Target, the ribonuclease E inhibitor RraB from Antarcticibacterium (possibly one domain of it): MKYLNRIVISLFKSLGGNMMEKHPITHWFYFQEKKDLLKFEVHMNQIGFSTMGKDLERKSANDKFLLIVGRVEKLNEDSINFDTEDFIEIAAEYRGEYDGWETQIDN

Starting binder, a 72-residue minibinder: NEEVSEETIEELEEQARELAAEVMRFMKEGEKIRKSSGDFEAIREYRREKRAALEELAEVLMLIAELKRRMQ

The site combined a greasy helical surface on the target (Tyr3, Leu4, Ile7, Val8, Leu11, Phe12, Leu15) with strands carrying Trp28 and the acidic Asp55, Asp99 and Glu102. The binder lay across both with two helices. All structures and effects on binding were computed predictions, and none was measured.

The first candidate changed Met27 to Asp and Leu57 to Ala. Met27, in the binder's first helix, had rested against the target's Leu11, Phe12 and Leu15, and Leu57, in the second, against its Ile7. Note on this pair: predicted binding went down sharply, and the starting design remained the baseline. Asp27 sat near the target's like-charged Glu102, while Ala57 only grazed its Leu11. Lost hydrophobic contact and charge repulsion probably both contributed.

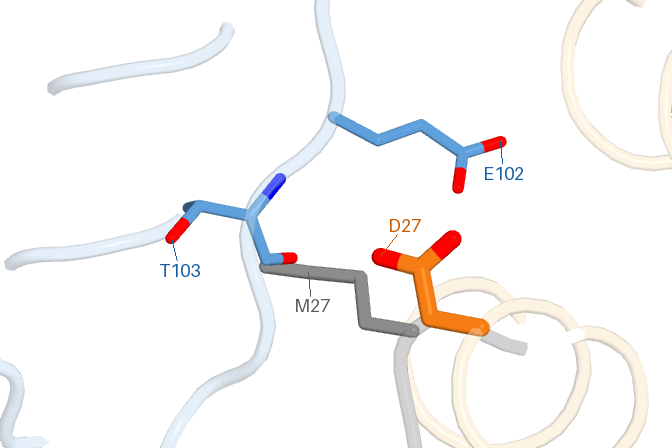
Met27 to Asp near the target's Glu102 and Thr103, with the old binder overlaid on the new pose, the old side chain gray, the new one orange and target residues blue. Each close-up shows one of several predicted models, with close polar atoms joined by dashes; the text counts only contacts that most of the models share.

Next came Glu49 to Asp and Ala58 to Gly, both in the second helix. Glu49 had no lasting target contact, and Ala58 had leaned on the target's Tyr3. Binding under these mutations was predicted to improve, and the candidate became the baseline. Asp49 stayed out of contact, and Gly58 lightly brushed the target's Tyr3, Leu4 and Ile7. Removing a methyl group may have let the helices settle together, but the contacts offered no clear explanation.

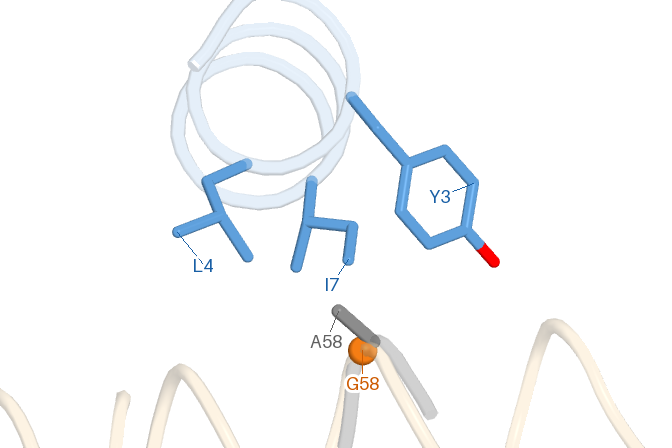
Ala58 to Gly beside the target's Tyr3, Leu4 and Ile7.

Met27 to Trp was paired with Glu31 to Asn. In the baseline, Met27 touched the target's Leu11, Phe12, Leu15 and Ile105, and Glu31 its Gln104. This variant was expected to leave the binder far less able to bind, and was dropped. Trp27 additionally reached the target's Val8 and hydrogen-bonded to its Thr103 backbone, and Asn31 kept the old contact. However, the binder's Lys28, Arg34 and Tyr46 all lost packing, suggesting that the bulky ring displaced its neighbors.

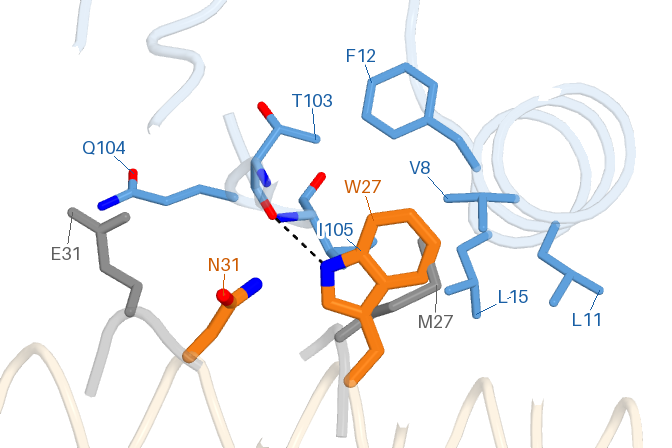
Met27 to Trp and Glu31 to Asn among the target's Leu11, Phe12, Leu15, Thr103 and Gln104.

The following candidate carried Gly30 to His and Arg47 to Met. Gly30, in the first helix, had no steady partner. Arg47, in the second, lay against the target's Trp28, formed salt bridges with its Asp99 and Glu102, and hydrogen-bonded to the Asp99 backbone. Note on these mutations: modelled binding went down, so the baseline stood. Met47 retained only the Trp28 contact. His30 moved against the target's Trp28 and Glu102, and the binder's Arg34 lost its hold on both. Weaker pairing with the acidic patch was a plausible cause.

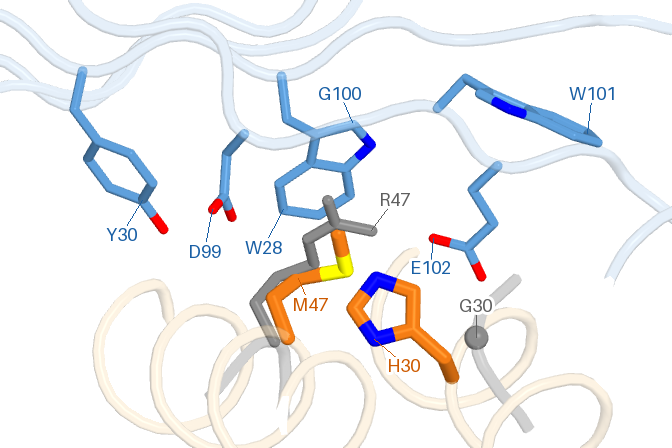
Arg47 to Met and Gly30 to His near the target's Trp28, Asp99 and Glu102.

Glu31 to Gln was tried with Leu54 to Pro. Glu31 had met the target's Gln104, and Leu54 had nestled among its Leu4, Ile7 and Val8. Predicted binding under this pair was severely impaired, and neither mutation was kept. The binder could not be placed reliably. Proline lacks the backbone hydrogen a helix needs, so it probably distorted the second helix at a hydrophobic contact.

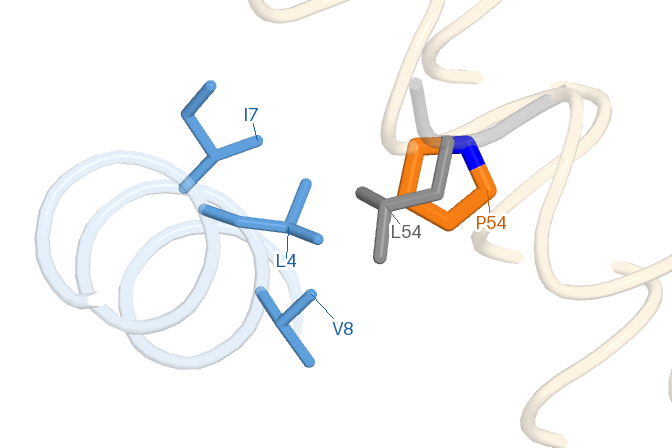
Leu54 to Pro with the target's Leu4, Ile7 and Val8.

Another candidate combined Glu41 to Trp with Leu57 to Ile. Glu41, early in the second helix, had only skimmed the target's Lys59, while Leu57 touched its Ile7. The variant was predicted to be much less able to bind and was set aside. Trp41 met the target's Asp63 and Ile57 still reached Ile7, but salt bridges from the binder's Arg34 and Arg44 to the target's Glu102 and Asp55 disappeared. Either substitution might have shifted the helix.

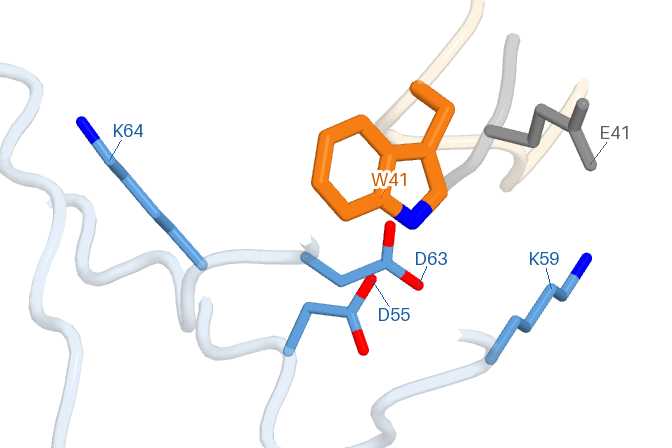
Glu41 to Trp near the target's Asp55, Lys59, Asp63 and Lys64.

Met24 to Trp was then combined with Arg47 to Met. Met24, in the first helix, had covered the target's Leu11 and Leu15, and Arg47 had engaged its Trp28, Asp99 and Glu102. Note on this combination: computed binding fell steeply, leaving the baseline in place. No dependable bound arrangement emerged. Crowding on the greasy surface may have compounded the loss of arginine's polar bonds.

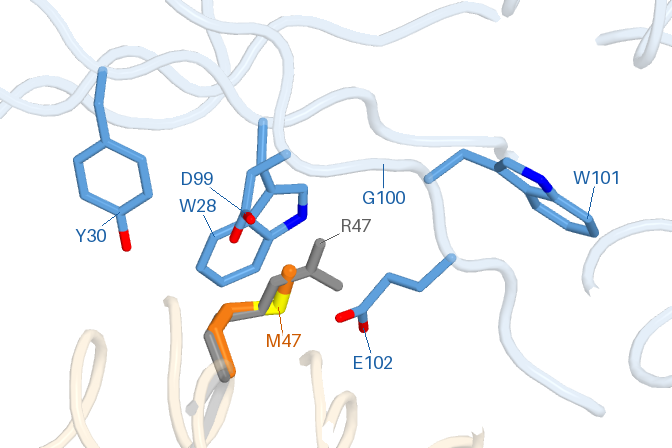
Arg47 to Met with the target's Trp28, Asp99 and Glu102.

The next mutations were Ser37 to Ala, in the loop between the binder's helices, and Glu55 to Arg, in the second helix. Ser37 had no stable contact, and Glu55 just reached the target's Leu4. Binding under these changes was predicted to improve, and both joined the baseline. Ala37 remained away from the target. Arg55 lightly touched the target's Leu4 and Asp99, and the binder's Arg47 gained a hydrogen bond to the target's Gly100 backbone. A positive charge near the acidic patch may have helped, although neither mutation was tested alone.

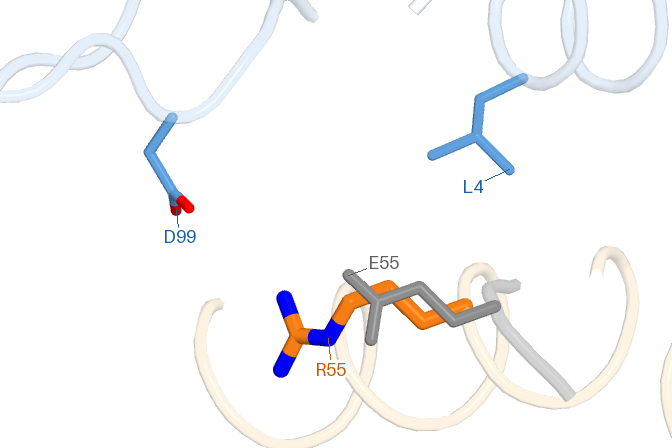
Glu55 to Arg beside the target's Leu4 and Asp99.

Gly30 to Lys and Ile33 to Val altered first-helix residues that had made no persistent target contact. This variant was expected to leave the binder less able to bind, and was not retained. Lys30 pressed against the target's Glu102, while Val33 made no contact. The binder's Arg34 and Tyr46 lost their bonds to that glutamate. As with histidine, a side chain at position 30 seemed to intrude on existing partners.

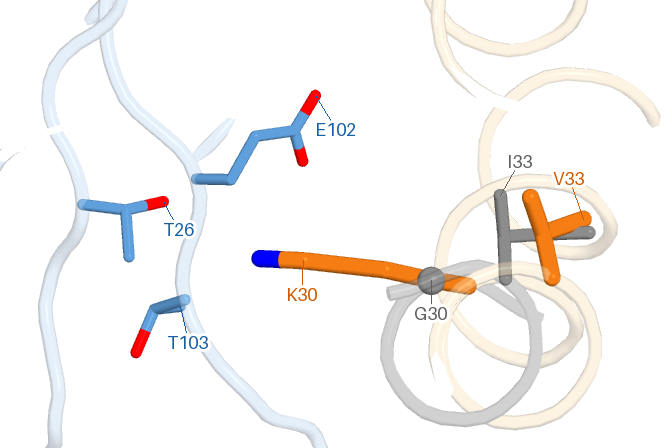
Gly30 to Lys and Ile33 to Val near the target's Thr26, Glu102 and Thr103.

Met27 to Val came with Glu41 to Arg. Met27 had filled the space by the target's Leu11, Phe12, Leu15 and Ile105, and Glu41 had grazed its Lys59. Note on this pair: predicted binding dropped heavily, and the baseline was unchanged. The binder's position became uncertain. Valine may have been too short to replace methionine, and arginine may have been repelled by the target's lysine.

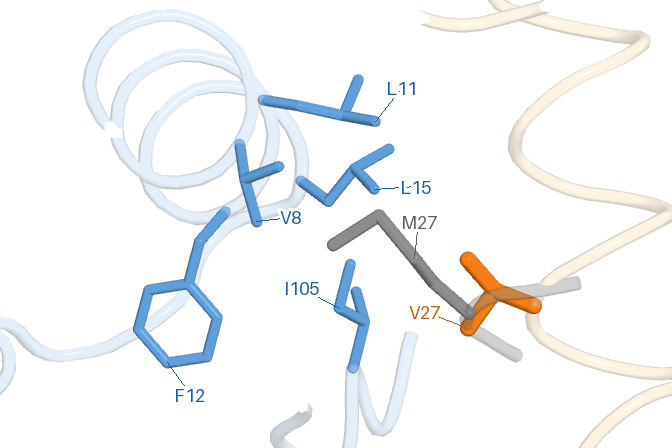
Met27 to Val with the target's Leu11, Phe12, Leu15 and Ile105.

Met24 to Ala and Lys28 to Ala shortened neighbors on the first helix. Both had touched the target's Leu15, and Met24 also its Leu11. Modelled binding under these mutations was impaired, so they were discarded. Ala24 reached only Leu15, Ala28 lost contact, and the binder's Arg34 lost its salt bridge to the target's Glu102. Thinner coverage of the leucines was a likely reason.

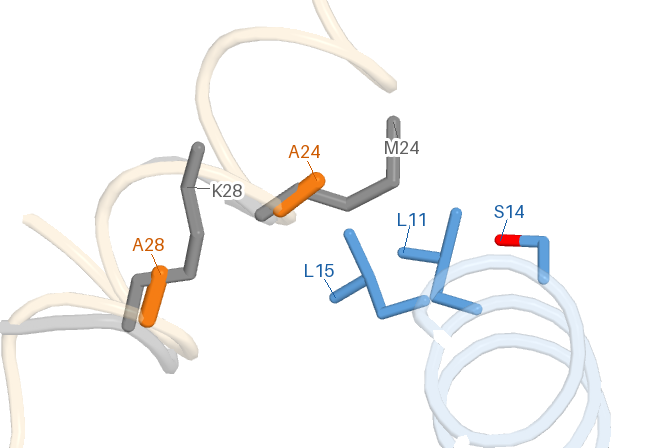
Met24 to Ala and Lys28 to Ala opposite the target's Leu11, Ser14 and Leu15.

Arg51 to Gly was coupled with Leu54 to Ile. Arg51, in the second helix, had formed a salt bridge and a backbone hydrogen bond with the target's Asp99, and Leu54 had touched its Leu4, Ile7 and Val8. The variant was predicted to be about as able to bind, and the baseline stayed. Gly51 made no contact, while Ile54 kept Leu4 and Val8. The binder's Arg47 still paired with the target's Asp99, perhaps making Arg51 dispensable.

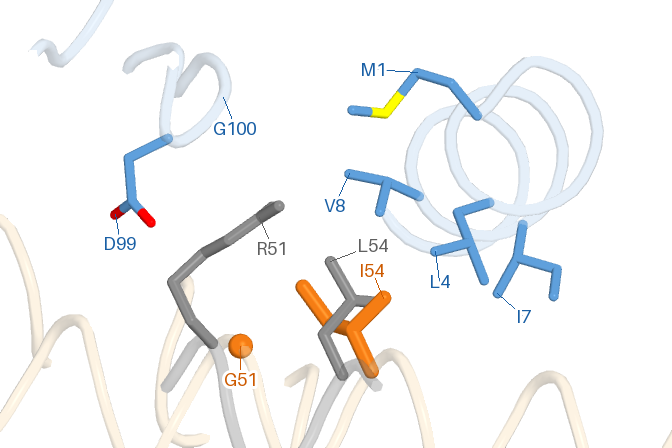
Leu54 to Ile and Arg51 to Gly near the target's Leu4, Ile7, Val8 and Asp99.

A further candidate changed Met27 to Asn and Phe40 to Leu. Met27 had occupied the hydrophobic patch around the target's Phe12. Phe40, early in the second helix, had lain across the target's Gly53, Lys54, Asp55 and Leu66. Note on these changes: computed binding went far down, and neither was carried forward. No trustworthy placement was found. Polar asparagine probably suited the greasy patch poorly, and leucine offered less flat surface than phenylalanine.

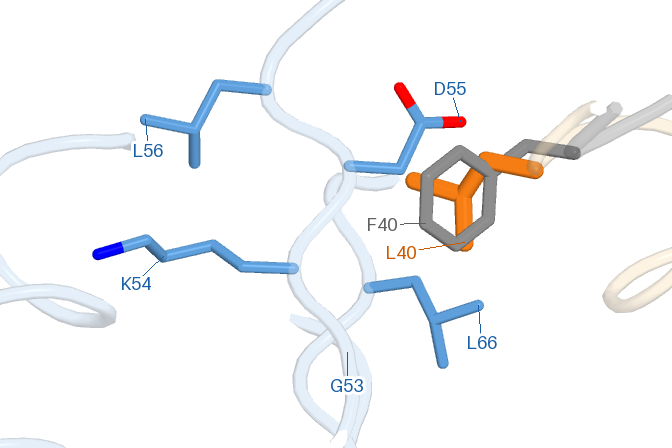
Phe40 to Leu by the target's Gly53, Lys54, Asp55 and Leu66, with the variant overlaid on the earlier pose.

Met24 to Val accompanied Arg47 to Trp. Met24 had contacted the target's Leu11 and Leu15, and Arg47 its Trp28, Asp99, Gly100 and Glu102. Predicted binding under this pair was roughly preserved, and the baseline was retained. Val24 kept both leucines. Trp47 spread over the target's Trp28, Tyr30 and the stretch from Asp99 to Glu102, hydrogen-bonding to Asp99. That broad contact apparently compensated for the lost salt bridges.

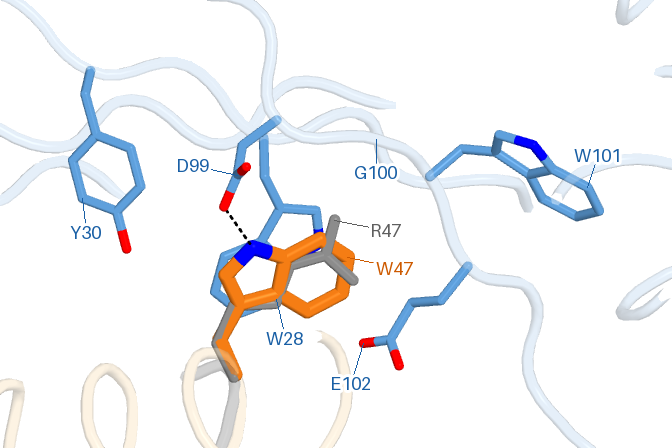
Arg47 to Trp against the target's Trp28, Tyr30 and Asp99 through Glu102.

Gly58 to Ala, a reversion, was tested with Met62 to Ala. Gly58 had skirted the target's Tyr3, Leu4 and Ile7, while Met62 had both packing and a backbone hydrogen bond with Tyr3. This variant was expected to bind about equally well and did not replace the baseline. Ala58 regained contact with that tyrosine, and Ala62 kept only the hydrogen bond. One contact may have offset the other.

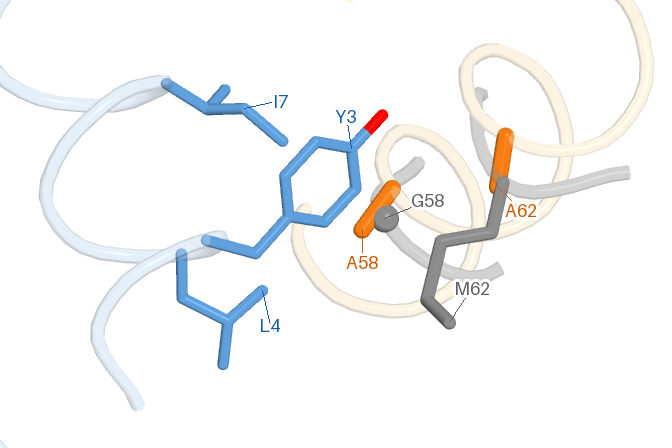
Gly58 to Ala and Met62 to Ala beside the target's Tyr3, Leu4 and Ile7.

Ala20 to Val was paired with Arg47 to Tyr. Ala20, in the first helix, had brushed the target's Leu11, and Arg47 had bridged its Asp99 and Glu102 beside Trp28. Note on this pair: predicted binding went down greatly, and the baseline held. Val20 still made only glancing contact. Tyr47 touched the target's Trp28 and Glu102 but missed Asp99, and the binder's Arg34 and Tyr46 lost their bonds to Glu102. Tyrosine seemed to supply neither arginine's charge nor tryptophan's coverage.

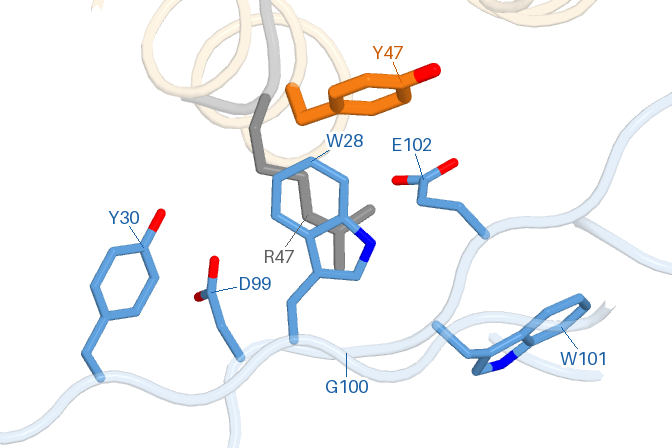
Arg47 to Tyr near the target's Trp28, Asp99 and Glu102.

The best design overall carried Ser37 to Ala, Glu49 to Asp, Glu55 to Arg and Ala58 to Gly. It was predicted to bind better than the start, with a confidently modelled interface.

Final binder: NEEVSEETIEELEEQARELAAEVMRFMKEGEKIRKSAGDFEAIREYRRDKRAALRELGEVLMLIAELKRRMQ

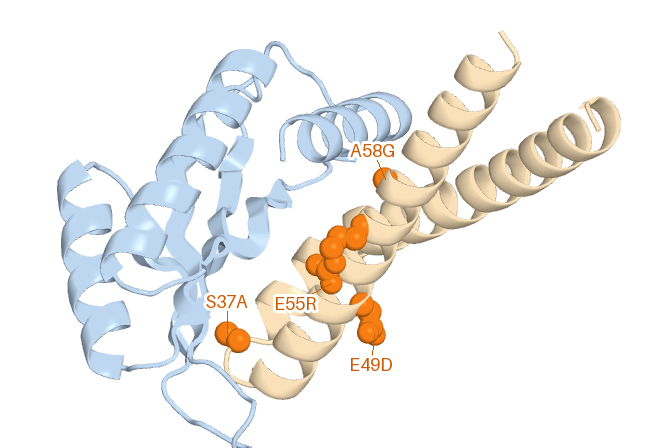
The whole final complex, with the target pale blue, the binder pale orange and side chains differing from the start as orange spheres.

The predictions favored hydrophobic side chains of moderate size against the target's greasy helix: Met at binder position 27, Met or Val at 24, Leu or Ile at 54, and Leu at 57. On the strands, they favored keeping the binder's Phe40 over the target's Leu66, Arg44 paired with its Asp55, and Arg34, Tyr46, Arg47 and Lys50 around its Glu102. Position 47 appeared to need a bond to the target's Asp99, from arginine or a broadly fitting tryptophan, whereas the binder's Arg51 and Met62 looked replaceable. The predicted gains came from the margins of the interface.

Because mutations came in pairs, individual effects remained inferences. With that caution, the predictions argued against replacing the binder's Met27, adding bulk at Gly30, putting Trp or Ala at 24, placing proline in the second helix, or disturbing the bonds to the target's acidic residues.